Our target is a CBS domain protein from Leptospira borgpetersenii. The site is a mostly helical surface, where hydrophobic side chains lie among charged ones.

Here is the target: MTAKDLMTSPVVFFLESEPISRVQDIFVQKRFRHVPVLDEKNTLCGIISDRDWMRWKLEHISETELGKTIGKIMKTRVLSVQIQAGIGEIVKVLFEERIGCLPVVNDSFQTIGIITRSDVLRAILRINEREFLA

And here is our starting design, an 83-residue minibinder: MDEIIERLLEEVEDQLFDLFYHIYETRQGSREFRRLLRQVARLWFEFTEADRPTEEQIDEILELLDALARAAEERREARRRRR

A model of the two together, with the target as the first chain:
Amino acid sequence: MTAKDLMTSPVVFFLESEPISRVQDIFVQKRFRHVPVLDEKNTLCGIISDRDWMRWKLEHISETELGKTIGKIMKTRVLSVQIQAGIGEIVKVLFEERIGCLPVVNDSFQTIGIITRSDVLRAILRINEREFLA
Amino acid sequence: MDEIIERLLEEVEDQLFDLFYHIYETRQGSREFRRLLRQVARLWFEFTEADRPTEEQIDEILELLDALARAAEERREARRRRR
Repeated sequence: MTAKDLMTSPVVFFLESEPISRVQDIFVQKRFRHVPVLDEKNTLCGIISDRDWMRWKLEHISETELGKTIGKIMKTRVLSVQIQAGIGEIVKVLFEERIGCLPVVNDSFQTIGIITRSDVLRAILRINEREFLA
Repeated sequence: MDEIIERLLEEVEDQLFDLFYHIYETRQGSREFRRLLRQVARLWFEFTEADRPTEEQIDEILELLDALARAAEERREARRRRR
């Protein structure tokens, strides 16, 4: 089982140039906990979570949102995996790095999917014990 | 109140993930223990996808996860004593 089998695709994403008001709109739908941020070439340049957004708002409660872009508030140290990454590597990275999701990239660093801890847990329920323990 | 529930939901998911990781990493756990853990995870996703779970339902799942974590810890301690 690899990243191709685990990932959600097509990817819901932000562009780094979009206004931060877009973050509120997406997270109000409550369908997403993490959203990758892409540049104009569709390469992975960041990630933002609903928790990061809430923290940012509390820390900047008196500041105007006018003129602020997603690129200015996103996390820029983003770990990713390639489409052929195995489930063992993916689980290890999620656990050891204490992160909730991993973007999946191709050889050109374009984001083609995202994997969450929930995606991994759901996949484990579908496979037999021999595949899980292998 | 809603924030409390969201925090509890994250805690359940983190505990489920930690338990699965430890079983995967150690390649241990009885067949019955692994079956029970899979059942808990299935119930969790049924609760969160169909309806928003109540605080009481979340507490029940957290108690079950705690019992499973203790069982896993007891097995690890038994192994250390045999070494």

The binder presents two helices. From helix 1, F17 rests against the target's V91, L94, F95, R117 and V120, while D14 forms a salt bridge with R117. Helix 2 runs along the target's L121, R122 and L125.

All the structures and binding effects we discuss come from computation, not measurement. Each candidate is made from, and compared with, the best design so far, which we call the template.

## Candidate 1: position 41

We begin with A to I at position 41, in helix 2. The predicted interaction with the target benefits. Alanine touches only the target's L125, whereas isoleucine also reaches L121, so the larger side chain probably fills the space beside these leucines better. This candidate becomes the template.

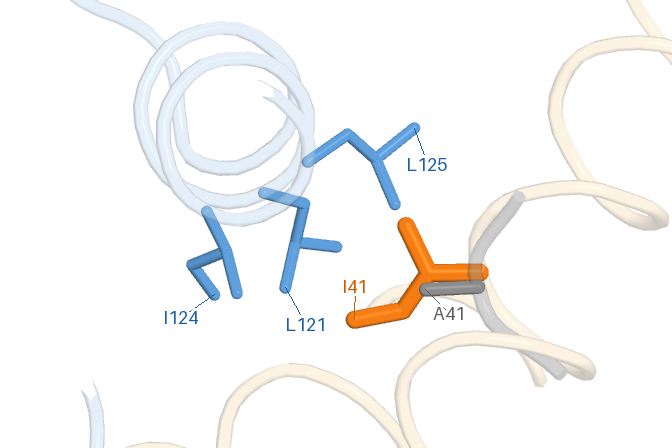
A to I at position 41, with the old side chain gray, the new one orange, and target residues L121, I124 and L125 blue. Throughout, dashed lines are the polar contacts of just the one model drawn; some don't hold up in repeat predictions, and the text doesn't count them.

## Candidate 2: position 17

Introduce F to S at position 17, in helix 1, and what you get is a steep decline in predicted binding. Phenylalanine covers the target's V91, L94, F95, R117 and V120. With serine, the binder cannot be placed reliably, plausibly because a small polar group leaves this largely hydrophobic patch uncovered. We keep the template.

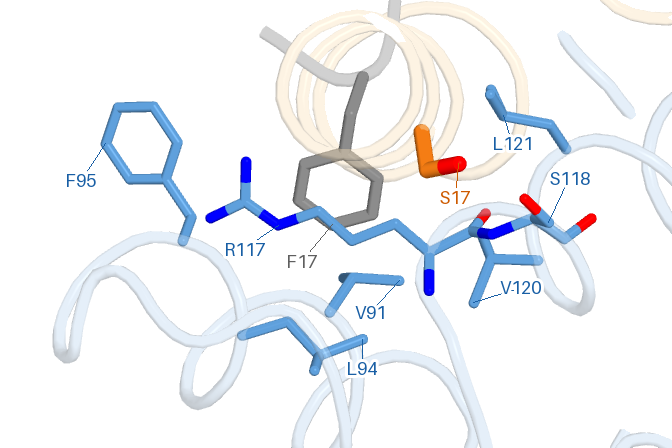
F to S at position 17, overlaid on the template's pose, near target residues V91, L94, F95, R117 and V120.

## Candidate 3: positions 14, 34 and 45

With D to N at position 14, R to E at 34 and F to L at 45, the complex is predicted to form less readily. Neutral N14 loses the salt bridge to the target's R117. On helix 2, E34 brings negative charge near the target's E129, and L45 keeps the target's R122 but loses S118 and L121. Any of these could contribute, and none goes forward.

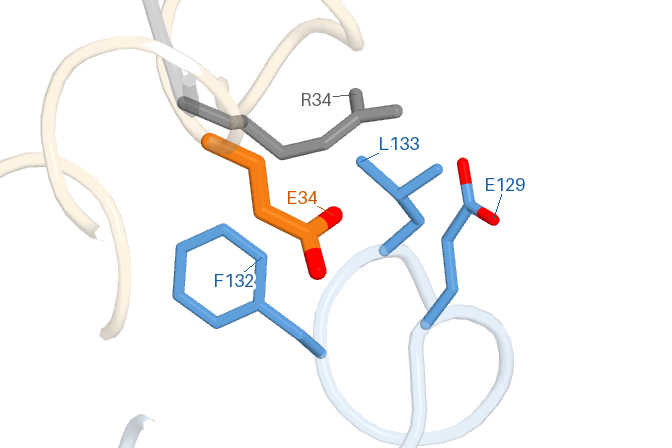
R to E at position 34, with target residues E129, F132 and L133.

## Candidate 4: position 16

Where does L to M at position 16 leave us? Predicted affinity stays about level with the template. Both side chains reach from helix 1 to the target's L121, suggesting that either hydrophobic residue can do this job. We stay with leucine.

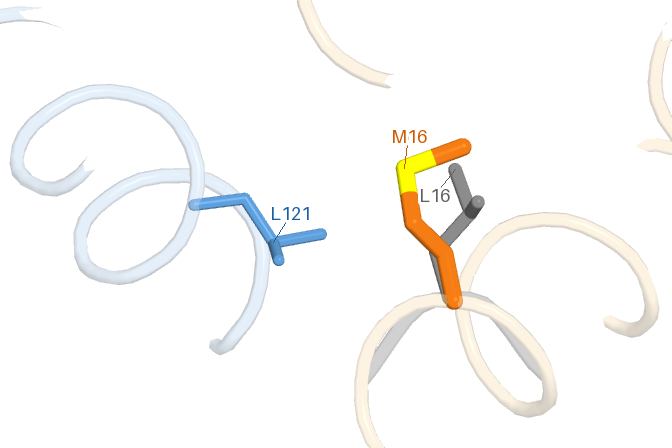
L to M at position 16, beside target residue L121.

## Candidate 5: position 18

The effect of D to W at position 18 on computed binding is strongly negative. This helix 1 aspartate lies against the target's F95 and pairs with its R98. Tryptophan removes the charge and adds bulk; since the candidate has no dependable pose, we cannot say which matters more. Aspartate stays.

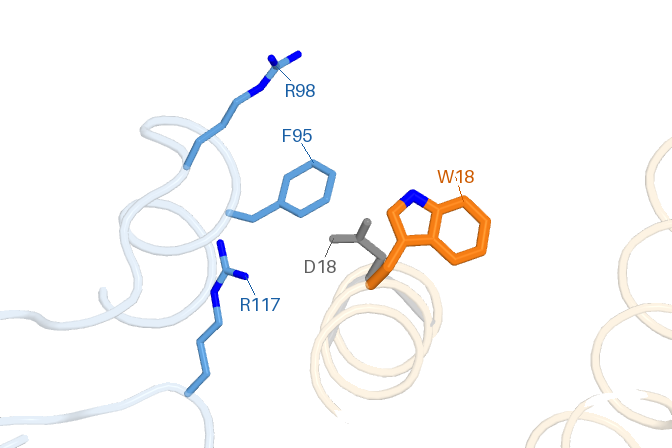
D to W at position 18, with target residues F95, R98 and R117.

## Candidate 6: positions 31 and 38

Now take R to L at position 31 and R to K at 38, both in helix 2. The modelled interaction benefits. The binder's R31 only grazes the target's E129, while L31 settles against E129 and R130. At 38, lysine keeps a hydrogen bond to the target's I127 backbone, trades the I124 backbone for that of L125, and adds a salt bridge to E129 and contact with F132. Packing and charge pairing may both help, and the substitutions enter the template together.

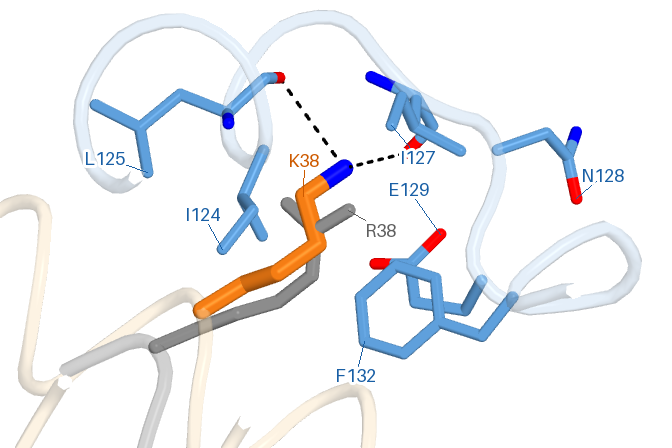
R to K at position 38, with target residues I124, L125, I127, E129 and F132.

## Candidate 7: positions 10, 27 and 31

Introduce E to N at position 10, R to F at 27 and L to H at 31, and you get a decline in predicted binding. In helix 1, N10 loses the salt bridge to the target's R51. In the loop, F27 finds no lasting partner where arginine brushes the target's A134. And H31 gives up most of leucine's contact with the target's E129 and R130. We cannot separate these losses, and the template stands.

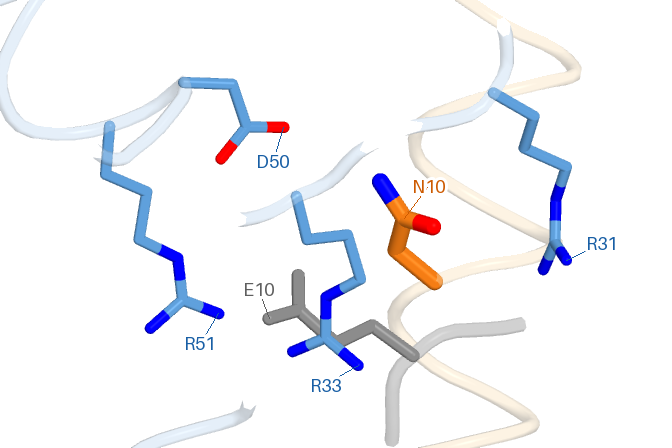
E to N at position 10, with target residues R33, D50 and R51.

## Candidate 8: position 45

With F to M at position 45, the complex is expected to form about as readily. Methionine keeps the target's R122 and L125 but lets go of S118 and L121. An aromatic ring thus seems dispensable here, although the template retains it.

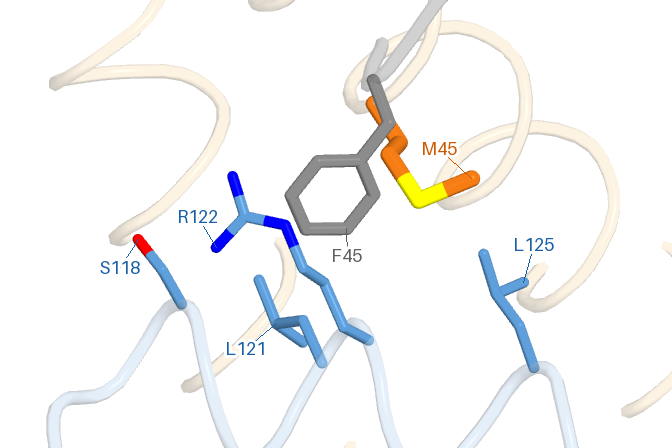
F to M at position 45, with target residues S118, L121, R122 and L125.

## Candidate 9: positions 6 and 17

What about E to R at position 6 with F to M at 17? Predicted affinity falls below the template's. Position 6, early in helix 1, has no persistent target contact either way. M17 gains the target's L121 but loses V91 and F95, making it the likelier cause, though the charge reversal at 6 could also count. Neither is kept.

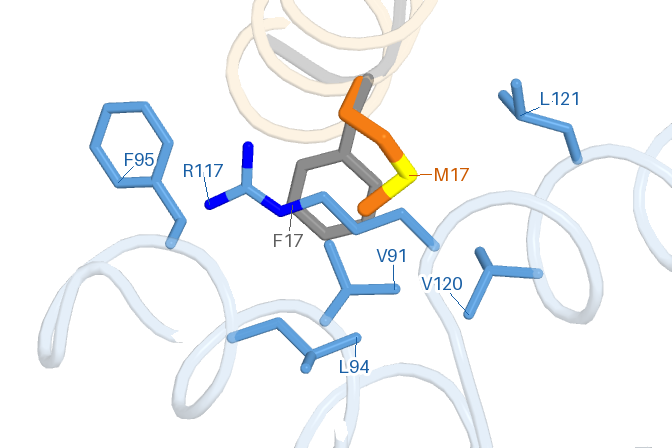
F to M at position 17, with target residues V91, L94, F95 and L121.

## Candidate 10: positions 13, 31 and 41

The combined effect of E to A at position 13, L to Y at 31 and I to R at 41 on predicted binding is sharply negative. No trustworthy pose emerges, so we reason from the template. Alanine cannot maintain E13's salt bridge from helix 1 to the target's R33, tyrosine adds bulk near the target's E129 and R130, and arginine would put charge against its L121 and L125. We leave all three behind.

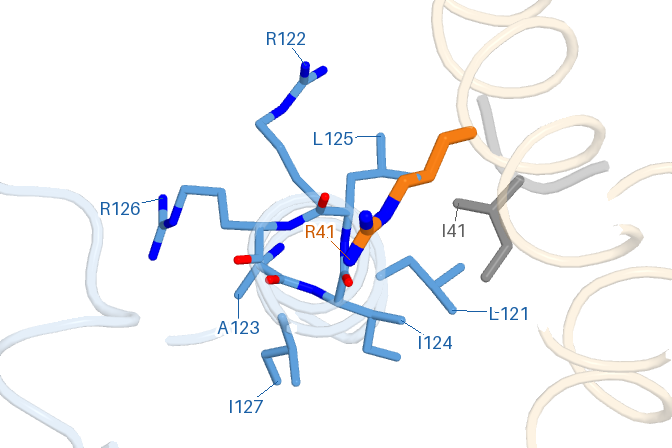
I to R at position 41, overlaid on the template's pose, near target residues L121, I124 and L125.

## Candidate 11: positions 21, 31 and 52

Next come Y to I at position 21, L to W at 31 and R to D at 52. The predicted interaction suffers badly, and the binder's placement is uncertain. In the template, Y21 on helix 1 meets the target's V91, K92 and F95, while the binder's loop residue R52 has no regular partner. Losing that ring or crowding position 31 might explain the result, but nothing isolates either. The template is unchanged.

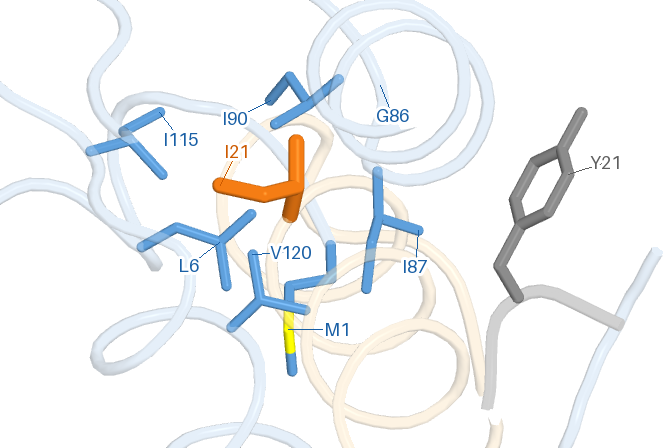
Y to I at position 21, overlaid on the template's pose, with target residues including G86, I87, I90 and V120.

## Candidate 12: position 17

Introduce F to L at position 17 alone, and what you get is a large drop in computed binding. Leucine retains the target's L94, R117 and V120 and adds L121, but misses V91 and F95. Being hydrophobic is apparently not enough: this patch seems to need the reach and flat face of the ring. We keep phenylalanine.

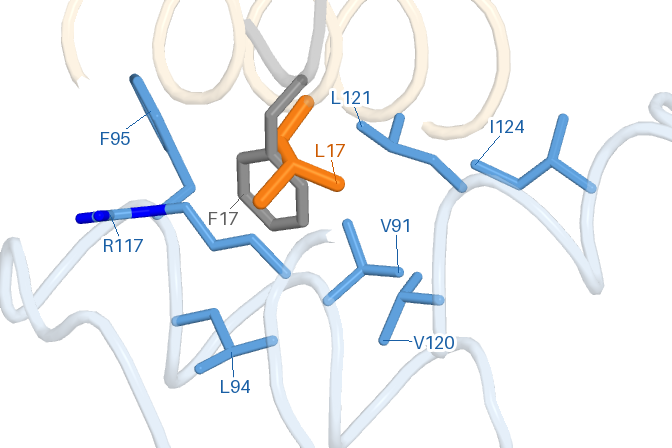
F to L at position 17, with target residues V91, L94, F95, R117, V120 and L121.

## Candidate 13: positions 10 and 17

With E to D at position 10 and F to M at 17, the complex is predicted to form far less readily. The shorter acid pairs with the target's R33 instead of R51 and sits near its like-charged D50. Methionine reaches the target's V91 this time, but again misses F95. Both substitutions may carry a cost, and neither is adopted.

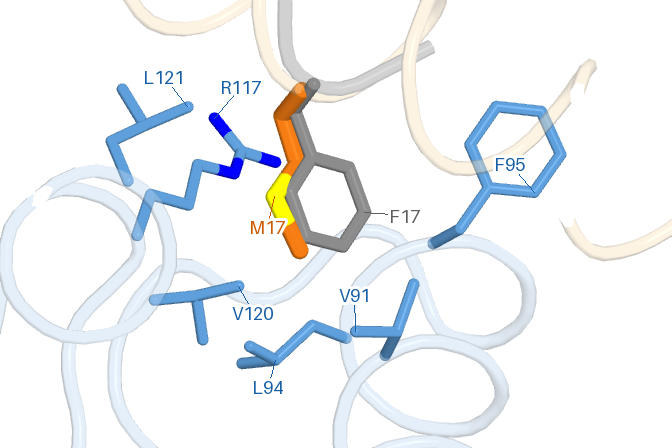
F to M at position 17, with target residues V91, L94, F95, R117 and V120.

## Candidate 14: positions 13 and 49

How do E to Q at position 13 and E to D at 49 fare? Modelled affinity is diminished against the template. Glutamine loses the salt bridge to the target's R33 and only skims R117, S118 and L121. On helix 2, D49 preserves the pairing with the target's R122, so suspicion falls mainly on the lost charge at 13. Both glutamates stay.

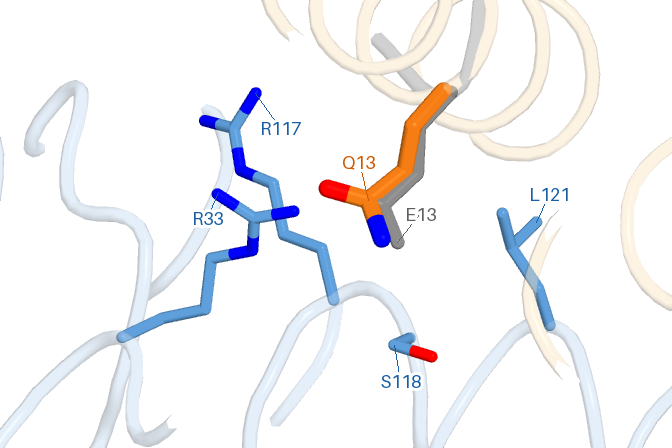
E to Q at position 13, with target residues R33, R117, S118 and L121.

## Candidate 15: positions 20, 34 and 48

The combined effect of F to L at position 20, R to W at 34 and T to R at 48 on predicted binding is positive. On helix 1, L20 still meets the target's I124 and F132. On helix 2, W34 extends arginine's contact with the target's E129 and F132 to I124 and N128, and hydrogen bonds to the backbone of I127 in place of E129. R48 reaches the target's S118 with a hydrogen bond, where threonine has no stable contact. The broad indole and the longer reach may both help; all three substitutions join the template.

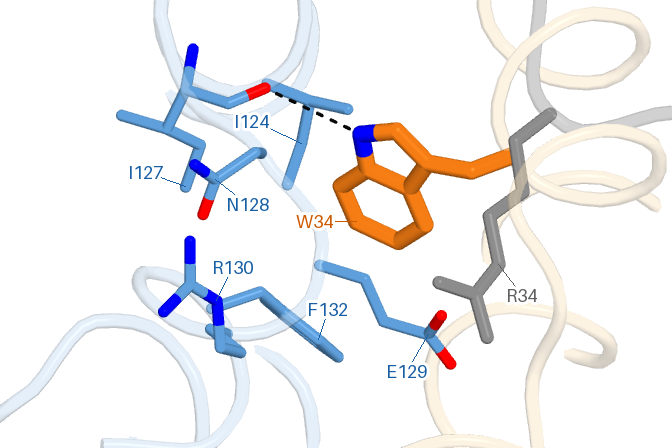
R to W at position 34, with target residues I124, I127, N128, E129 and F132.

## Candidate 16: position 20

Now consider L to V at position 20. The predicted interaction suffers. Valine keeps the target's I124 and F132 and even adds V91, so its own contacts do not explain this. Elsewhere, the binder's E13 loses its salt bridge to the target's R117, and F17 loses the target's L121, perhaps reflecting a shift of helix 1. Leucine stays.

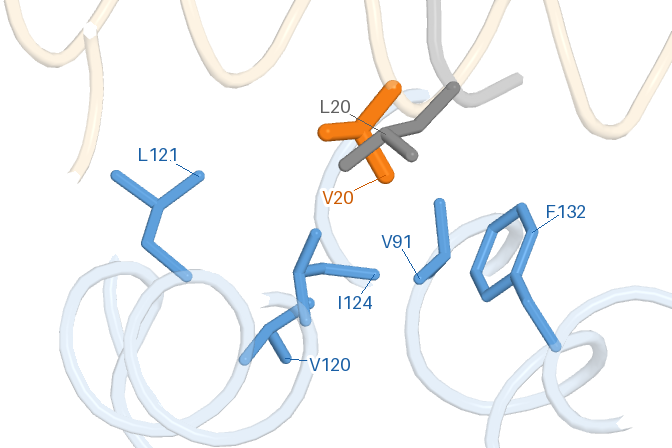
L to V at position 20, with target residues V91, I124 and F132.

## Candidate 17: position 27

Introduce R to V at position 27, in the loop, and you get a steep fall in expected binding. In this template, arginine lies against the target's L133 and hydrogen bonds to its backbone. Valine, short and nonpolar, makes no lasting contact. The binder's E25 also loses its salt bridge to the target's K92, and W34 its hydrogen bond to the target's I127, so the arginine may steady this whole region. We retain it.

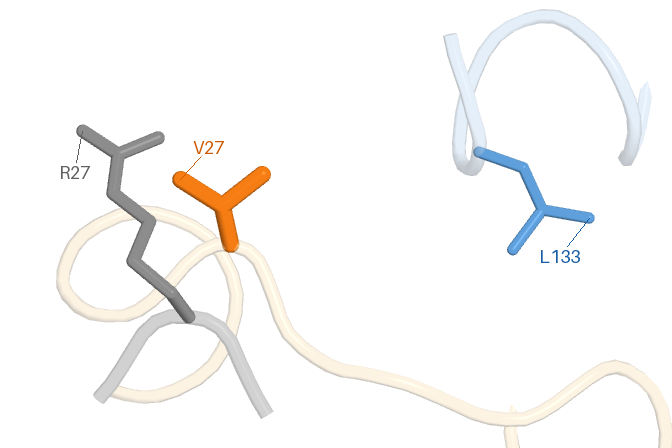
R to V at position 27, with target residue L133.

## The resulting design

Our best design is candidate 15, predicted to bind far better than the start. It carries F to L at position 20, R to L at 31, R to W at 34, R to K at 38, A to I at 41 and T to R at 48.

Here is its sequence: MDEIIERLLEEVEDQLFDLLYHIYETRQGSLEFWRLLKQVIRLWFEFREADRPTEEQIDEILELLDALARAAEERREARRRRR

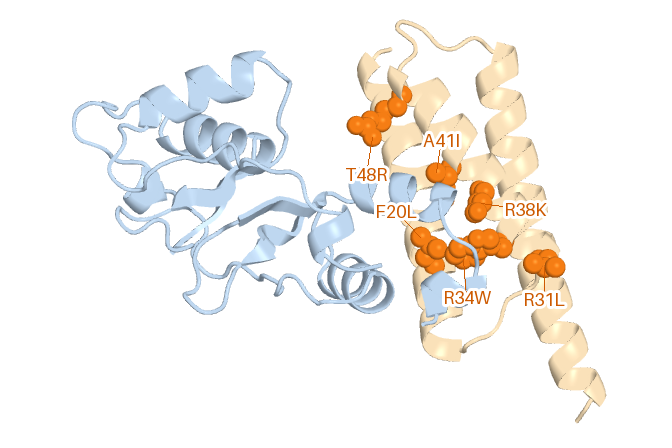
The final complex, with the target pale blue, the binder pale orange, and side chains that differ from the start as orange spheres.

So what does this target want? On helix 1, the predictions favor phenylalanine at 17, reaching the target's V91 and F95, and leucine over valine at 20. On helix 2, they favor isoleucine over alanine at 41, against the target's L121 and L125. In the loop, they favor an arginine at 27 that can bond to the target's backbone. Hydrophobic positions 16 and 45 are more forgiving, each accepting methionine.

Around that core, they favor aspartate over tryptophan at 18. Less certainly, because these positions change only in groups, they favor acids at 13 and 14 facing the target's arginines, tyrosine at 21, leucine at 31, and tryptophan, lysine and arginine as hydrogen bond donors at 34, 38 and 48.

What the predictions suggest avoiding, above all, is giving up the ring at 17, placing a bulky aromatic at 18 or swapping the arginine at 27 for a short hydrophobic residue. More tentatively, they favor keeping charge out of position 41 and keeping the binder's acids away from the target's D50 and E129.